Side-chain substitutions in an antibody Fv against a halobacterial output domain

The antibody covered a surface built from short helices and neighboring loops, where a hydrophobic patch lay beside polar and acidic side chains. This surface belonged to a halobacterial output domain-containing protein from Halorubellus, possibly represented here by a single domain. All structures and binding effects below were computed, so each is a prediction rather than a measurement.

Target sequence: MNAPSFEPTFDADDGRYHLECSWDGRDQPGLVVIQAVADVLGRDPLDLEPLQATVDVDALTKLLTRHETPSLLVTFEYADATVTIDRSGSVTIDPD

Starting Fv: VH: QVQLVQSGGGVVQPGRSLKLSCLASGYLSPNSWINWVKQRPGRGLEWIGRISPESGRTHYNQDFKDRFTISRDKSKNTLYLQMNSLRPEDTAVYYCARTDKISPADWGQGTLVTVSS VL: DIQMTQSPSTLSASVGDRVTITCKASENIFFYLSWYQQKPGKAPKLLIYGANYLHTGVPSRFSGSGSGTDFTLTISSLQPDDFATYYCGQTQGGPPTFGQGTKVEVK

Co-folded model of the target and the binder:
């Protein structure tokens, strides 16, 4: 199982950072969010606020890894960024 | 996959200095921080500090900041632990370890430092 | 600094036993808890990160649970390779700190 890229790619057209992940392997949504936001902000992931203070990580994981229709999109603020994440593995990070 | 190869240990007298090396091979993401961790014989693990190989920024455990300095040579992919004014209680194995996600995950093999009169 | 307290300090067990080790943090560390295995003369090996996520290549008989301040490492059926010392470590706040270790030894 290859790890997803935690190196988000900047899109100049929308001013946001994007990456693609897979939730049906060993990728964990909460840890992807922490690493990706830290990468976008150029910060040590261990200096970011605890993710669980912002979102229930277990609930997020269950929502994203279930194979039930319809599609799901979750948006929340974390650290100095807005995170959007969906069941397809798309993660978008919009820094403040 | 990152491998950390350590060197520079040995037996030294109290009051002397020693510089430990940690060579990183393989891919390091720009935000991959390298930790230094001390383990005295029969004791647990004690974090010394960490460094960003990319920026050279450091964070220290205050207990070590007065005598220990963490640095890097970006061109050699090597991290260093400079230990000054060594004391018998500094006798330990010293590890470097790369943070993966939120945990020190890839550990070097350790370097033994013995401080003895 | 956040103090990590493990119990028990030493545990005698036989191959096939279910082994449970606990770790208590002096303040809320959310899921910023990792478990390590260390054998004599070797570096620590990461087993569990984020309280309950299995690190790559670690056998599925290892599992972690808990959040906040109380955490547990479980080995469902102890194997000969599992006799070792186990540490928990936190990275939520202040200097990272580790528990004092739990030695799992042959009964």
């Amino acid at each position: 199982m290859n790890a997803p890229s935690f190196e988000p790619t900047f899109d100049a057209d929308d001013g946001r950072y994007h990456l693609e992940c897979s939730w049906d392997g060993r990728d964990q949504p909460g840890l992807v969010v922490i690493q990706a936001v830290a990468d976008v902000l150029g910060r040590d992931p261990l200096d970011l606020e605890p993710l669980q203070a912002t979102v229930d990580v277990d609930a997020l994981t269950k929502l994203l890894t279930r194979h039930e229709t319809p599609s799901l999109l979750v948006t929340f603020e974390y650290a100095d960024a807005t995170v959007t994440i969906d069941r397809s593995g798309s993660v978008t990070i919009d820094p403040d | 996959q990152v491998q950390l190869v350590q060197s520079g240990g040995g037996v030294v007298q109290p009051g002397r200095s020693l510089k430990l090396s940690c060579l990183a091979s393989g891919y390091l993401s720009p935000n991959s921080w390298i930790n230094w961790v001390k383990q005295r014989p029969g004791r647990g693990l004690e974090w010394i500090g960490r460094i960003s190989p990319e920026s050279g920024r450091t964070h220290y455990n205050q207990d070590f900041k007065d005598r220990f300095t963490i640095s890097r040579d970006k061109s050699k992919n090597t991290l260093y632990l400079q230990m000054n004014s060594l004391r018998p209680e500094d006798t330990a194995v010293y590890y470097c370890a790369r943070t993966d996600k939120i945990s020190p995950a890839d550990w070097g093999q350790g370097t033994l430092v013995t401080v003895s009169s | 600094d956040i103090q990590m307290t493990q119990s028990p300090s030493t545990l005698s067990a036989s191959v096939g036993d279910r082994v449970t080790i606990t770790c208590k943090a002096s303040e809320n560390i959310f899921f910023y808890l990792s478990w390590y295995q260390q054998k004599p003369g070797k570096a620590p090996k990461l087993l569990i990160y984020g309280a309950n996520y299995l690190h790559t290549g670690v056998p599925s008989r290892f599992s972690g649970s808990g959040s906040g301040t109380d955490f547990t490492l479980t080995i469902s059926s102890l194997q000969p390779d599992d006799f070792a010392t186990y540490y928990c470590g936190q990275t939520q706040g202040g200097p990272p700190t580790f528990g004092q270790g739990t030695k799992v030894e042959v009964k």

Binder residues are marked HC (heavy chain) or LC (light chain) and numbered sequentially along each chain, not by an antibody convention. Unmarked residues belong to the target. Each candidate was made from and compared with the template, the best design up to that point.

The first candidate carried HC K101R + HC I102R + LC Y53N, and its predicted effect was to reduce binding. In the template, HC K101 in CDR-H3 lay against target F6, L31 and Q35, its neighbor HC I102 against L31 and L46, and LC Y53 in CDR-L2 against Q28 and L31. The candidate had no reliable bound structure. A charge between two leucines or the loss of an aromatic ring could each have been costly.

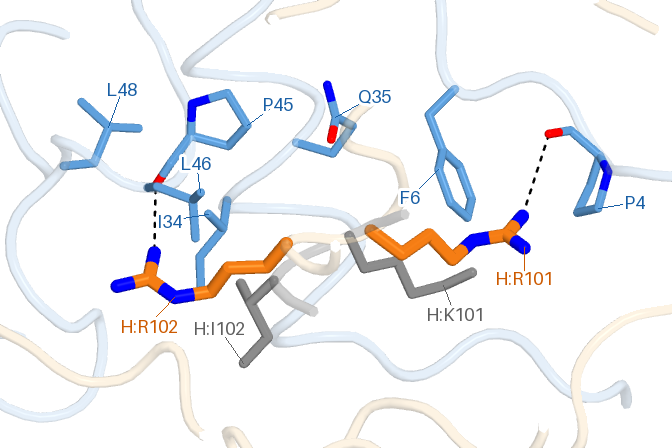
HC K101R and HC I102R are shown near target F6, Q35 and L46, with old side chains in gray, new ones in orange and target residues in blue. The close-ups each come from a single predicted structure, whose polar contacts are dashed; some don't hold up in repeat predictions, and the text doesn't count them.

LC F30L + LC F31Y + LC T56F probably impaired binding, according to the model. In CDR-L1, LC F30 had rested on target P50 and Q52, and LC F31 on L31, I34, Q52 and V57, while LC T56 only grazed R26. No dependable pose emerged. A hydroxyl may have suited the largely nonpolar surroundings of LC F31 poorly, but its effect was not isolated.

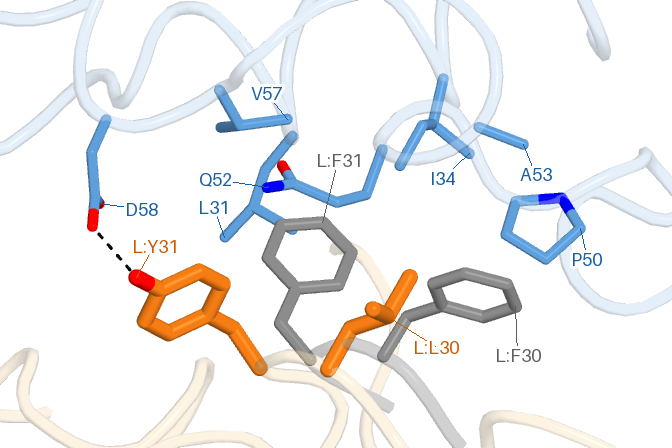
LC F31Y and LC F30L are shown with target L31, I34, P50, Q52 and V57.

With LC T91D, the binder was expected to hold the target less strongly. This CDR-L3 threonine had packed against target L46, and the aspartate variant could not be placed with confidence. A carboxylate beside a leucine would likely lose water without gaining a partner.

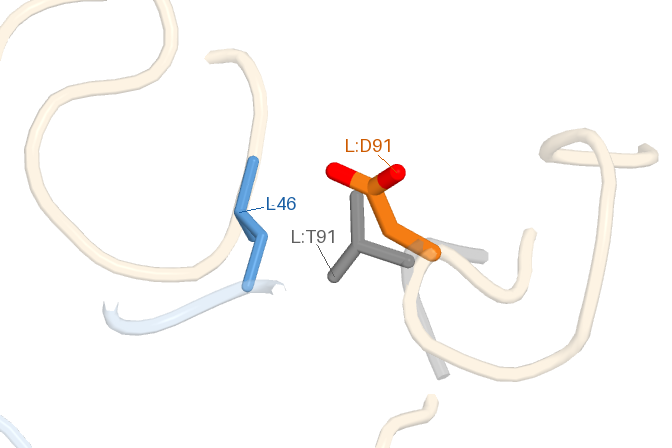
LC T91D is shown beside target L46.

The model suggested that LC Y32H + LC Y53H left affinity lower than before. LC Y32 in CDR-L1 had touched target P50 and hydrogen-bonded to the backbone of L51, while LC Y53 covered Q28 and L31. The binding mode became uncertain. Histidine, smaller and more polar, may have lacked the reach or packing surface of either tyrosine.

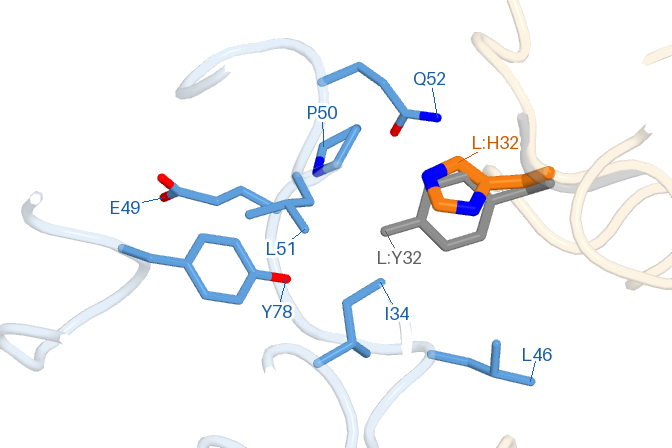
LC Y32H is overlaid on the template's pose near target I34, L46, P50 and L51.

Next came HC K101R alone, and predicted affinity improved greatly. The arginine kept the lysine's contact with target F6, gave up L31, and hydrogen-bonded to Q35 through its own backbone. In CDR-H1, HC N31 gained hydrogen bonds to the backbones of A38 and R43 and packed on D39. The charge was unchanged, so the benefit may have come from a better seating of the heavy chain. The first candidate's loss now pointed to its other substitutions, or to the combination. HC K101R entered the template.

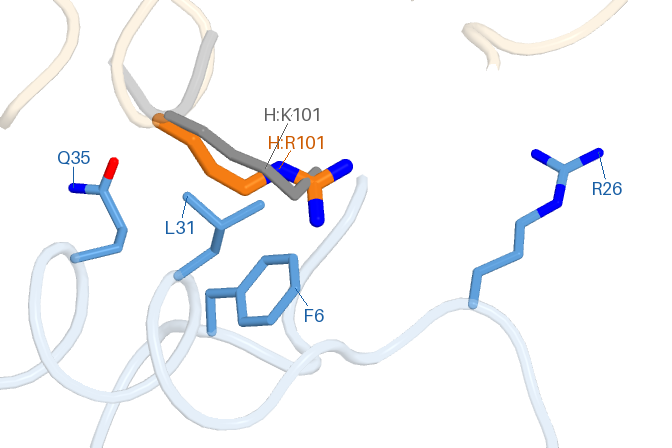
HC K101R is shown with target F6, R26, L31 and Q35.

What HC R50H + LC F31T did, in the model, was reduce binding sharply. HC R50 in CDR-H2 had formed a salt bridge with target D44 and leaned on L46, and LC F31 had covered the patch around L31, I34 and V57. No credible complex was obtained. Histidine is short and mostly uncharged, and threonine cannot fill the space of a phenyl ring, so either could have been responsible.

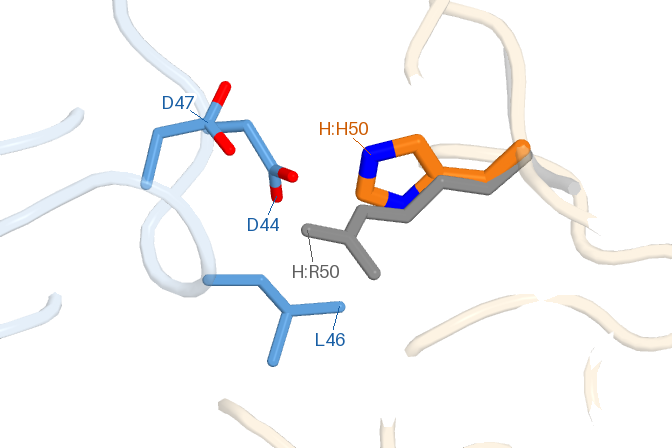
HC R50H is shown with target D44, L46 and D47.

LC F30R + LC Y32F + LC T56P probably weakened binding a great deal, as modeled, and the pose was unresolved. In this template LC Y32 packed on target I34, L46 and P50 besides bonding to the L51 backbone, and LC T56 hydrogen-bonded to R26. The substitutions removed both hydroxyls and put a charge where LC F30 had met P50 and Q52, leaving several possible causes.

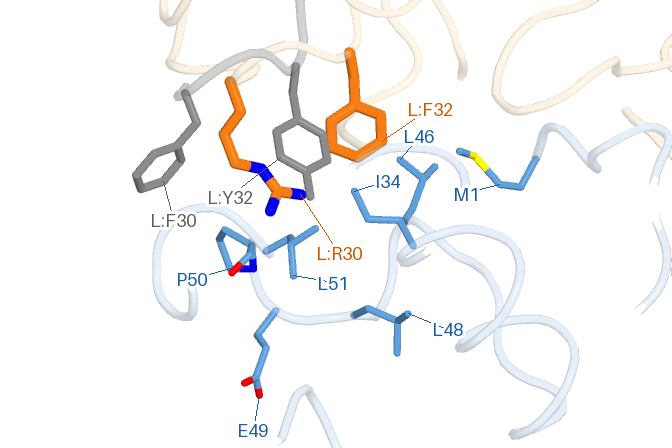
LC Y32F and LC F30R are shown near target I34, L46, P50 and L51.

Given HC Y27L + LC F30L, the Fv was predicted to bind much less strongly. HC Y27 in CDR-H1 had touched target N2 and hydrogen-bonded to E7, whereas leucine made no lasting contact. LC L30 still reached P50 and Q52. Elsewhere, HC N31 lost its packing on D39 and LC Y32 its bond to the L51 backbone. The damage thus seemed to spread beyond the substituted sites, though neither change could be blamed alone.

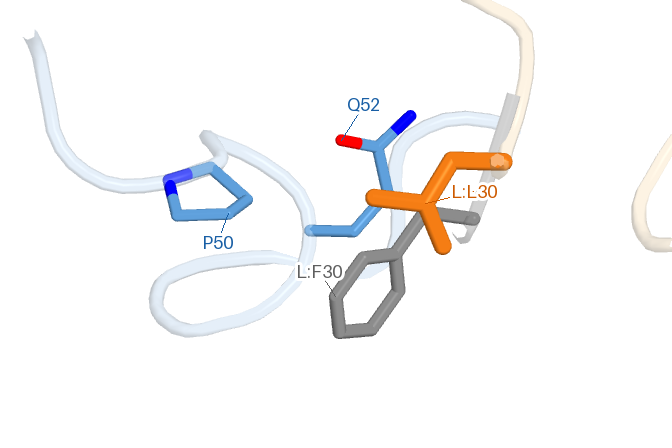
LC F30L is shown against target P50 and Q52.

The calculations suggested that LC Y32N left affinity far lower than before. No trustworthy pose remained to replace the tyrosine's contacts with target I34, L46, P50 and L51. Asparagine can form hydrogen bonds, but it was probably too short and polar to span this site. As a single substitution, it showed that the position mattered in its own right.

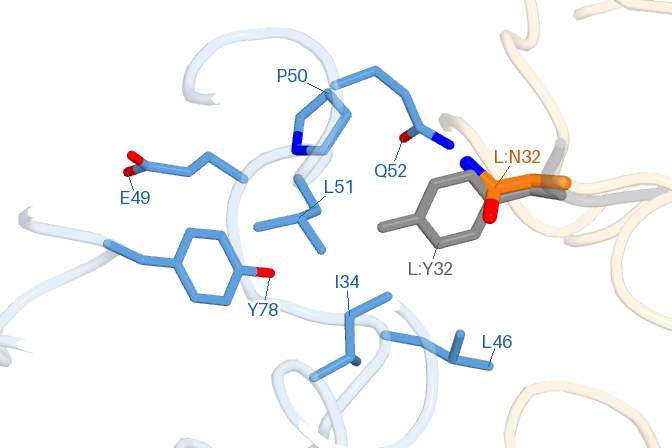
LC Y32N is overlaid on the template's pose near target I34, L46, P50 and L51.

For HC Y27S + LC F31T + LC Y32F, computed affinity worsened greatly. The candidate shortened the side chain that had reached target E7, removed the ring covering L31, I34 and V57, and deleted the hydroxyl facing the L51 backbone. It found no well-defined position on the target, and the three effects could not be separated.

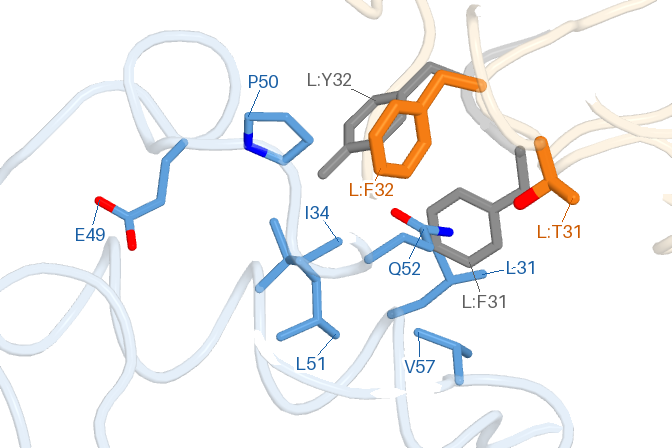
LC Y32F and LC F31T are overlaid on the template's pose near target L31, I34, L51 and V57.

In essence, HC R57W + LC Y53F left predicted binding about as it was. HC R57 in CDR-H2 had only brushed target D47, and tryptophan made no steady contact. LC F53 packed on Q28 and L31 just as tyrosine had, suggesting that the ring mattered more than the hydroxyl in this pose. The template was unchanged.

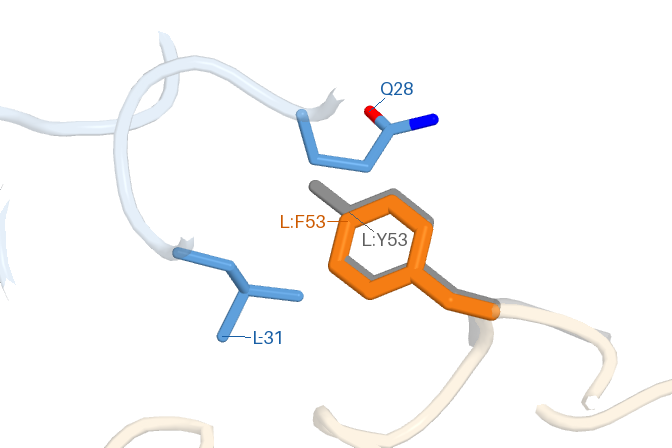
LC Y53F is shown against target Q28 and L31.

HC S32T probably made little difference to modeled binding. Neither serine nor threonine at this CDR-H1 position touched the target consistently, so the extra methyl group apparently had nothing to pack against. It was not carried forward.

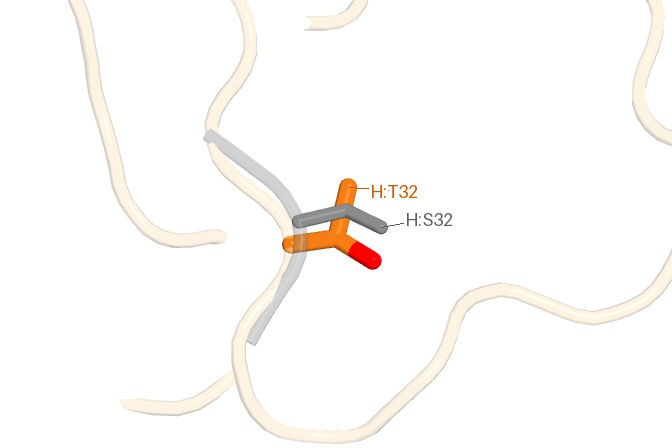
HC S32T is shown with no target residue close enough to be drawn.

Once altered by HC R50Y + HC R101H + HC I102F, the binder was expected to bind far less strongly. The template had used these positions for the salt bridge to target D44, the contacts with F6 and Q35, and packing on L31, I34 and L46. The candidate gave no convincing pose. Lost positive charge near an acidic surface and crowding by rigid rings were both plausible explanations.

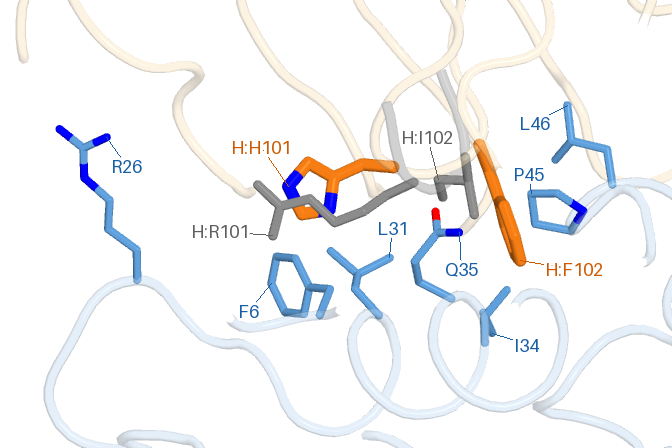
HC I102F and HC R101H are overlaid on the template's pose near target F6, L31, Q35 and L46.

The model indicated that HC Y27A + LC F30M left affinity much lower than before, with no secure placement. Alanine could hardly reproduce the reach of HC Y27 to target N2 and E7, and methionine replaced the flat ring on P50 and Q52 with a flexible chain. Again these two positions had changed together, so their contributions remained entangled.

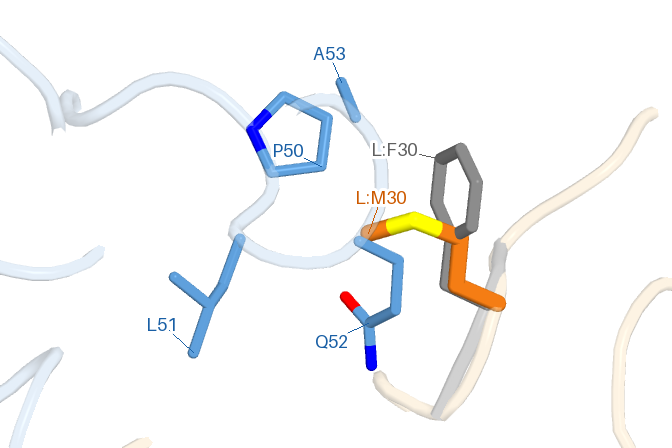
LC F30M is overlaid on the template's pose near target P50 and Q52.

The next candidate was HC Y27N + HC N31F + LC Y53F, and predicted affinity fell steeply. HC N31 had hydrogen-bonded to target D39 and the backbones of A38 and R43, which a phenyl ring cannot do, and HC Y27 had reached N2 and E7. No reliable complex resulted. Since LC Y53F had been tolerated in another pairing, the heavy-chain substitutions were the likelier causes.

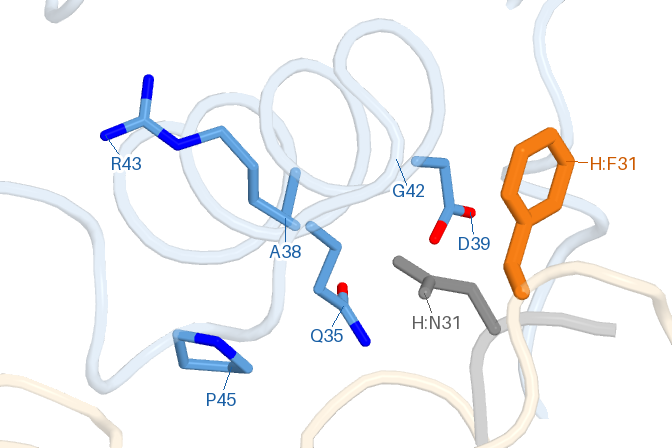
HC N31F is shown near target A38, D39, G42 and R43.

What LC F30Y + LC A51I + LC P96G did was boost predicted binding. The pose shifted, and LC Y30 packed on target Q52, V57 and D58, where phenylalanine had met P50 and Q52. LC I51 in CDR-L2 just reached Q28, which alanine had not, and position 96 in CDR-L3 made no steady contact before or after. HC W33 gained a backbone hydrogen bond to D44 and packing on D47, and LC N28 bonded to D58. Meanwhile HC Y27 lost its bond to E7, and HC N31 lost its bond to A38 and its packing on D39. Tyrosine may have suited the polar edge near D58, but no substitution could be credited alone. All three entered the template.

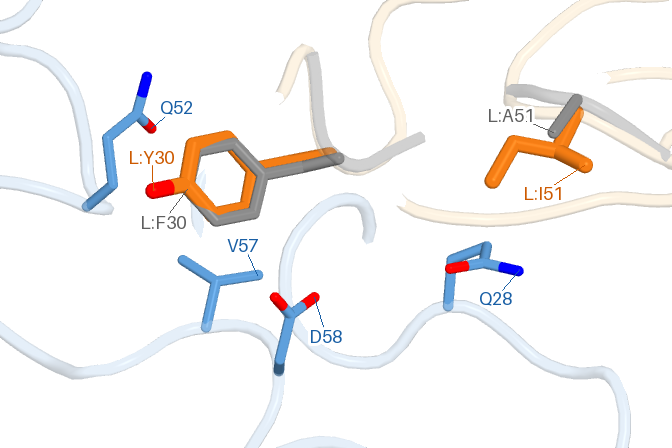
LC F30Y and LC A51I are shown near target Q28, Q52, V57 and D58, with the previous binder overlaid on the new pose.

HC N31H + LC L54S probably improved binding, by the model's estimate. HC N31 had packed on target G42, R43 and D44 and bonded to the R43 backbone, whereas histidine packed on G42 and R43 and bonded to the G42 backbone. LC S54 in CDR-L2 kept the leucine's main-chain hydrogen bond with M1, which needs no particular side chain. These modest differences did not clearly explain the gain. Both substitutions were carried forward.

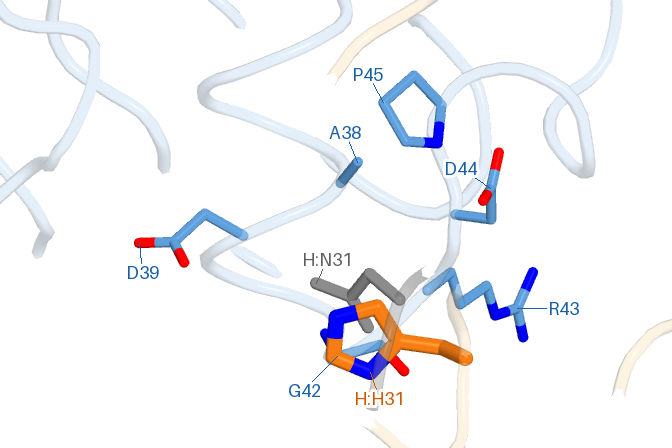
HC N31H is shown with target G42, R43 and D44.

With LC N52Y + LC Q92D, the Fv was predicted to bind much more weakly. LC N52 in CDR-L2 had packed on target M1 and hydrogen-bonded to the backbones of M1 and R26, while LC Q92 in CDR-L3 scarcely met Q52. The pose became indeterminate. Tyrosine may have been too bulky for the asparagine's site, or the added negative charge unwelcome near an acidic target.

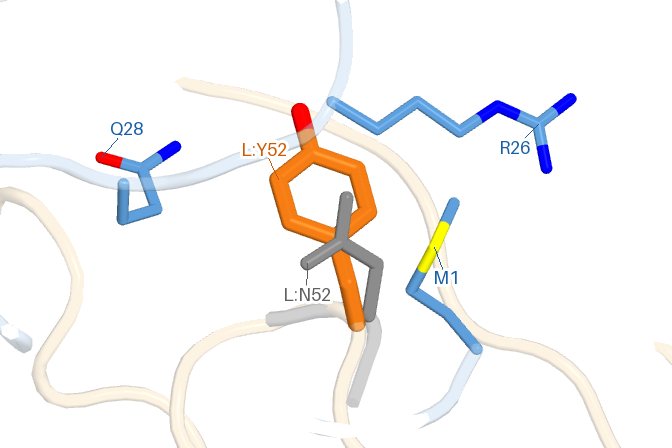
LC N52Y is shown near target M1, R26 and Q28.

The best design therefore carried HC N31H + HC K101R + LC F30Y + LC A51I + LC L54S + LC P96G. It was predicted to bind far better than the starting Fv, through a confidently modeled interface.

Final Fv: VH: QVQLVQSGGGVVQPGRSLKLSCLASGYLSPHSWINWVKQRPGRGLEWIGRISPESGRTHYNQDFKDRFTISRDKSKNTLYLQMNSLRPEDTAVYYCARTDRISPADWGQGTLVTVSS VL: DIQMTQSPSTLSASVGDRVTITCKASENIYFYLSWYQQKPGKAPKLLIYGINYSHTGVPSRFSGSGSGTDFTLTISSLQPDDFATYYCGQTQGGPGTFGQGTKVEVK

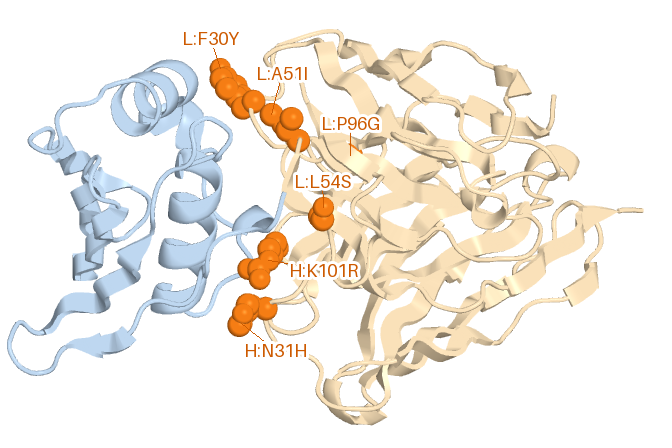
The final complex is shown with the target in pale blue, the binder in pale orange and the side chains that differ from the start as orange spheres.

The predictions favored a binder that covered target L31, I34, L46 and V57 with aromatic or uncharged side chains: LC F31, LC Y32, LC Y49, LC T91 and HC I102. They preferred arginine to lysine at HC 101, beside F6 and Q35. Around this center, they favored rings at LC 30 near Q52 and D58, at HC 33 along D44 and D47, and at LC 53 by Q28 and the target's amino terminus. Hydrogen-bonding side chains suited the rim, with HC H31 at G42, LC N52 at R26 and LC N28 at D58. Arginines bordered the acidic stretch, where HC R57 finally formed a salt bridge with D47 and HC R50 packed on L46.

The clearest things to avoid were a negative charge at LC 91 and a short polar residue at LC 32. Replacing LC F31, HC Y27, HC R50 or HC I102 also accompanied predicted losses, though only in combinations. Because several hydrogen bonds came and went as the design improved, the predictions favored preserving the hydrophobic center over any one polar contact at its edge.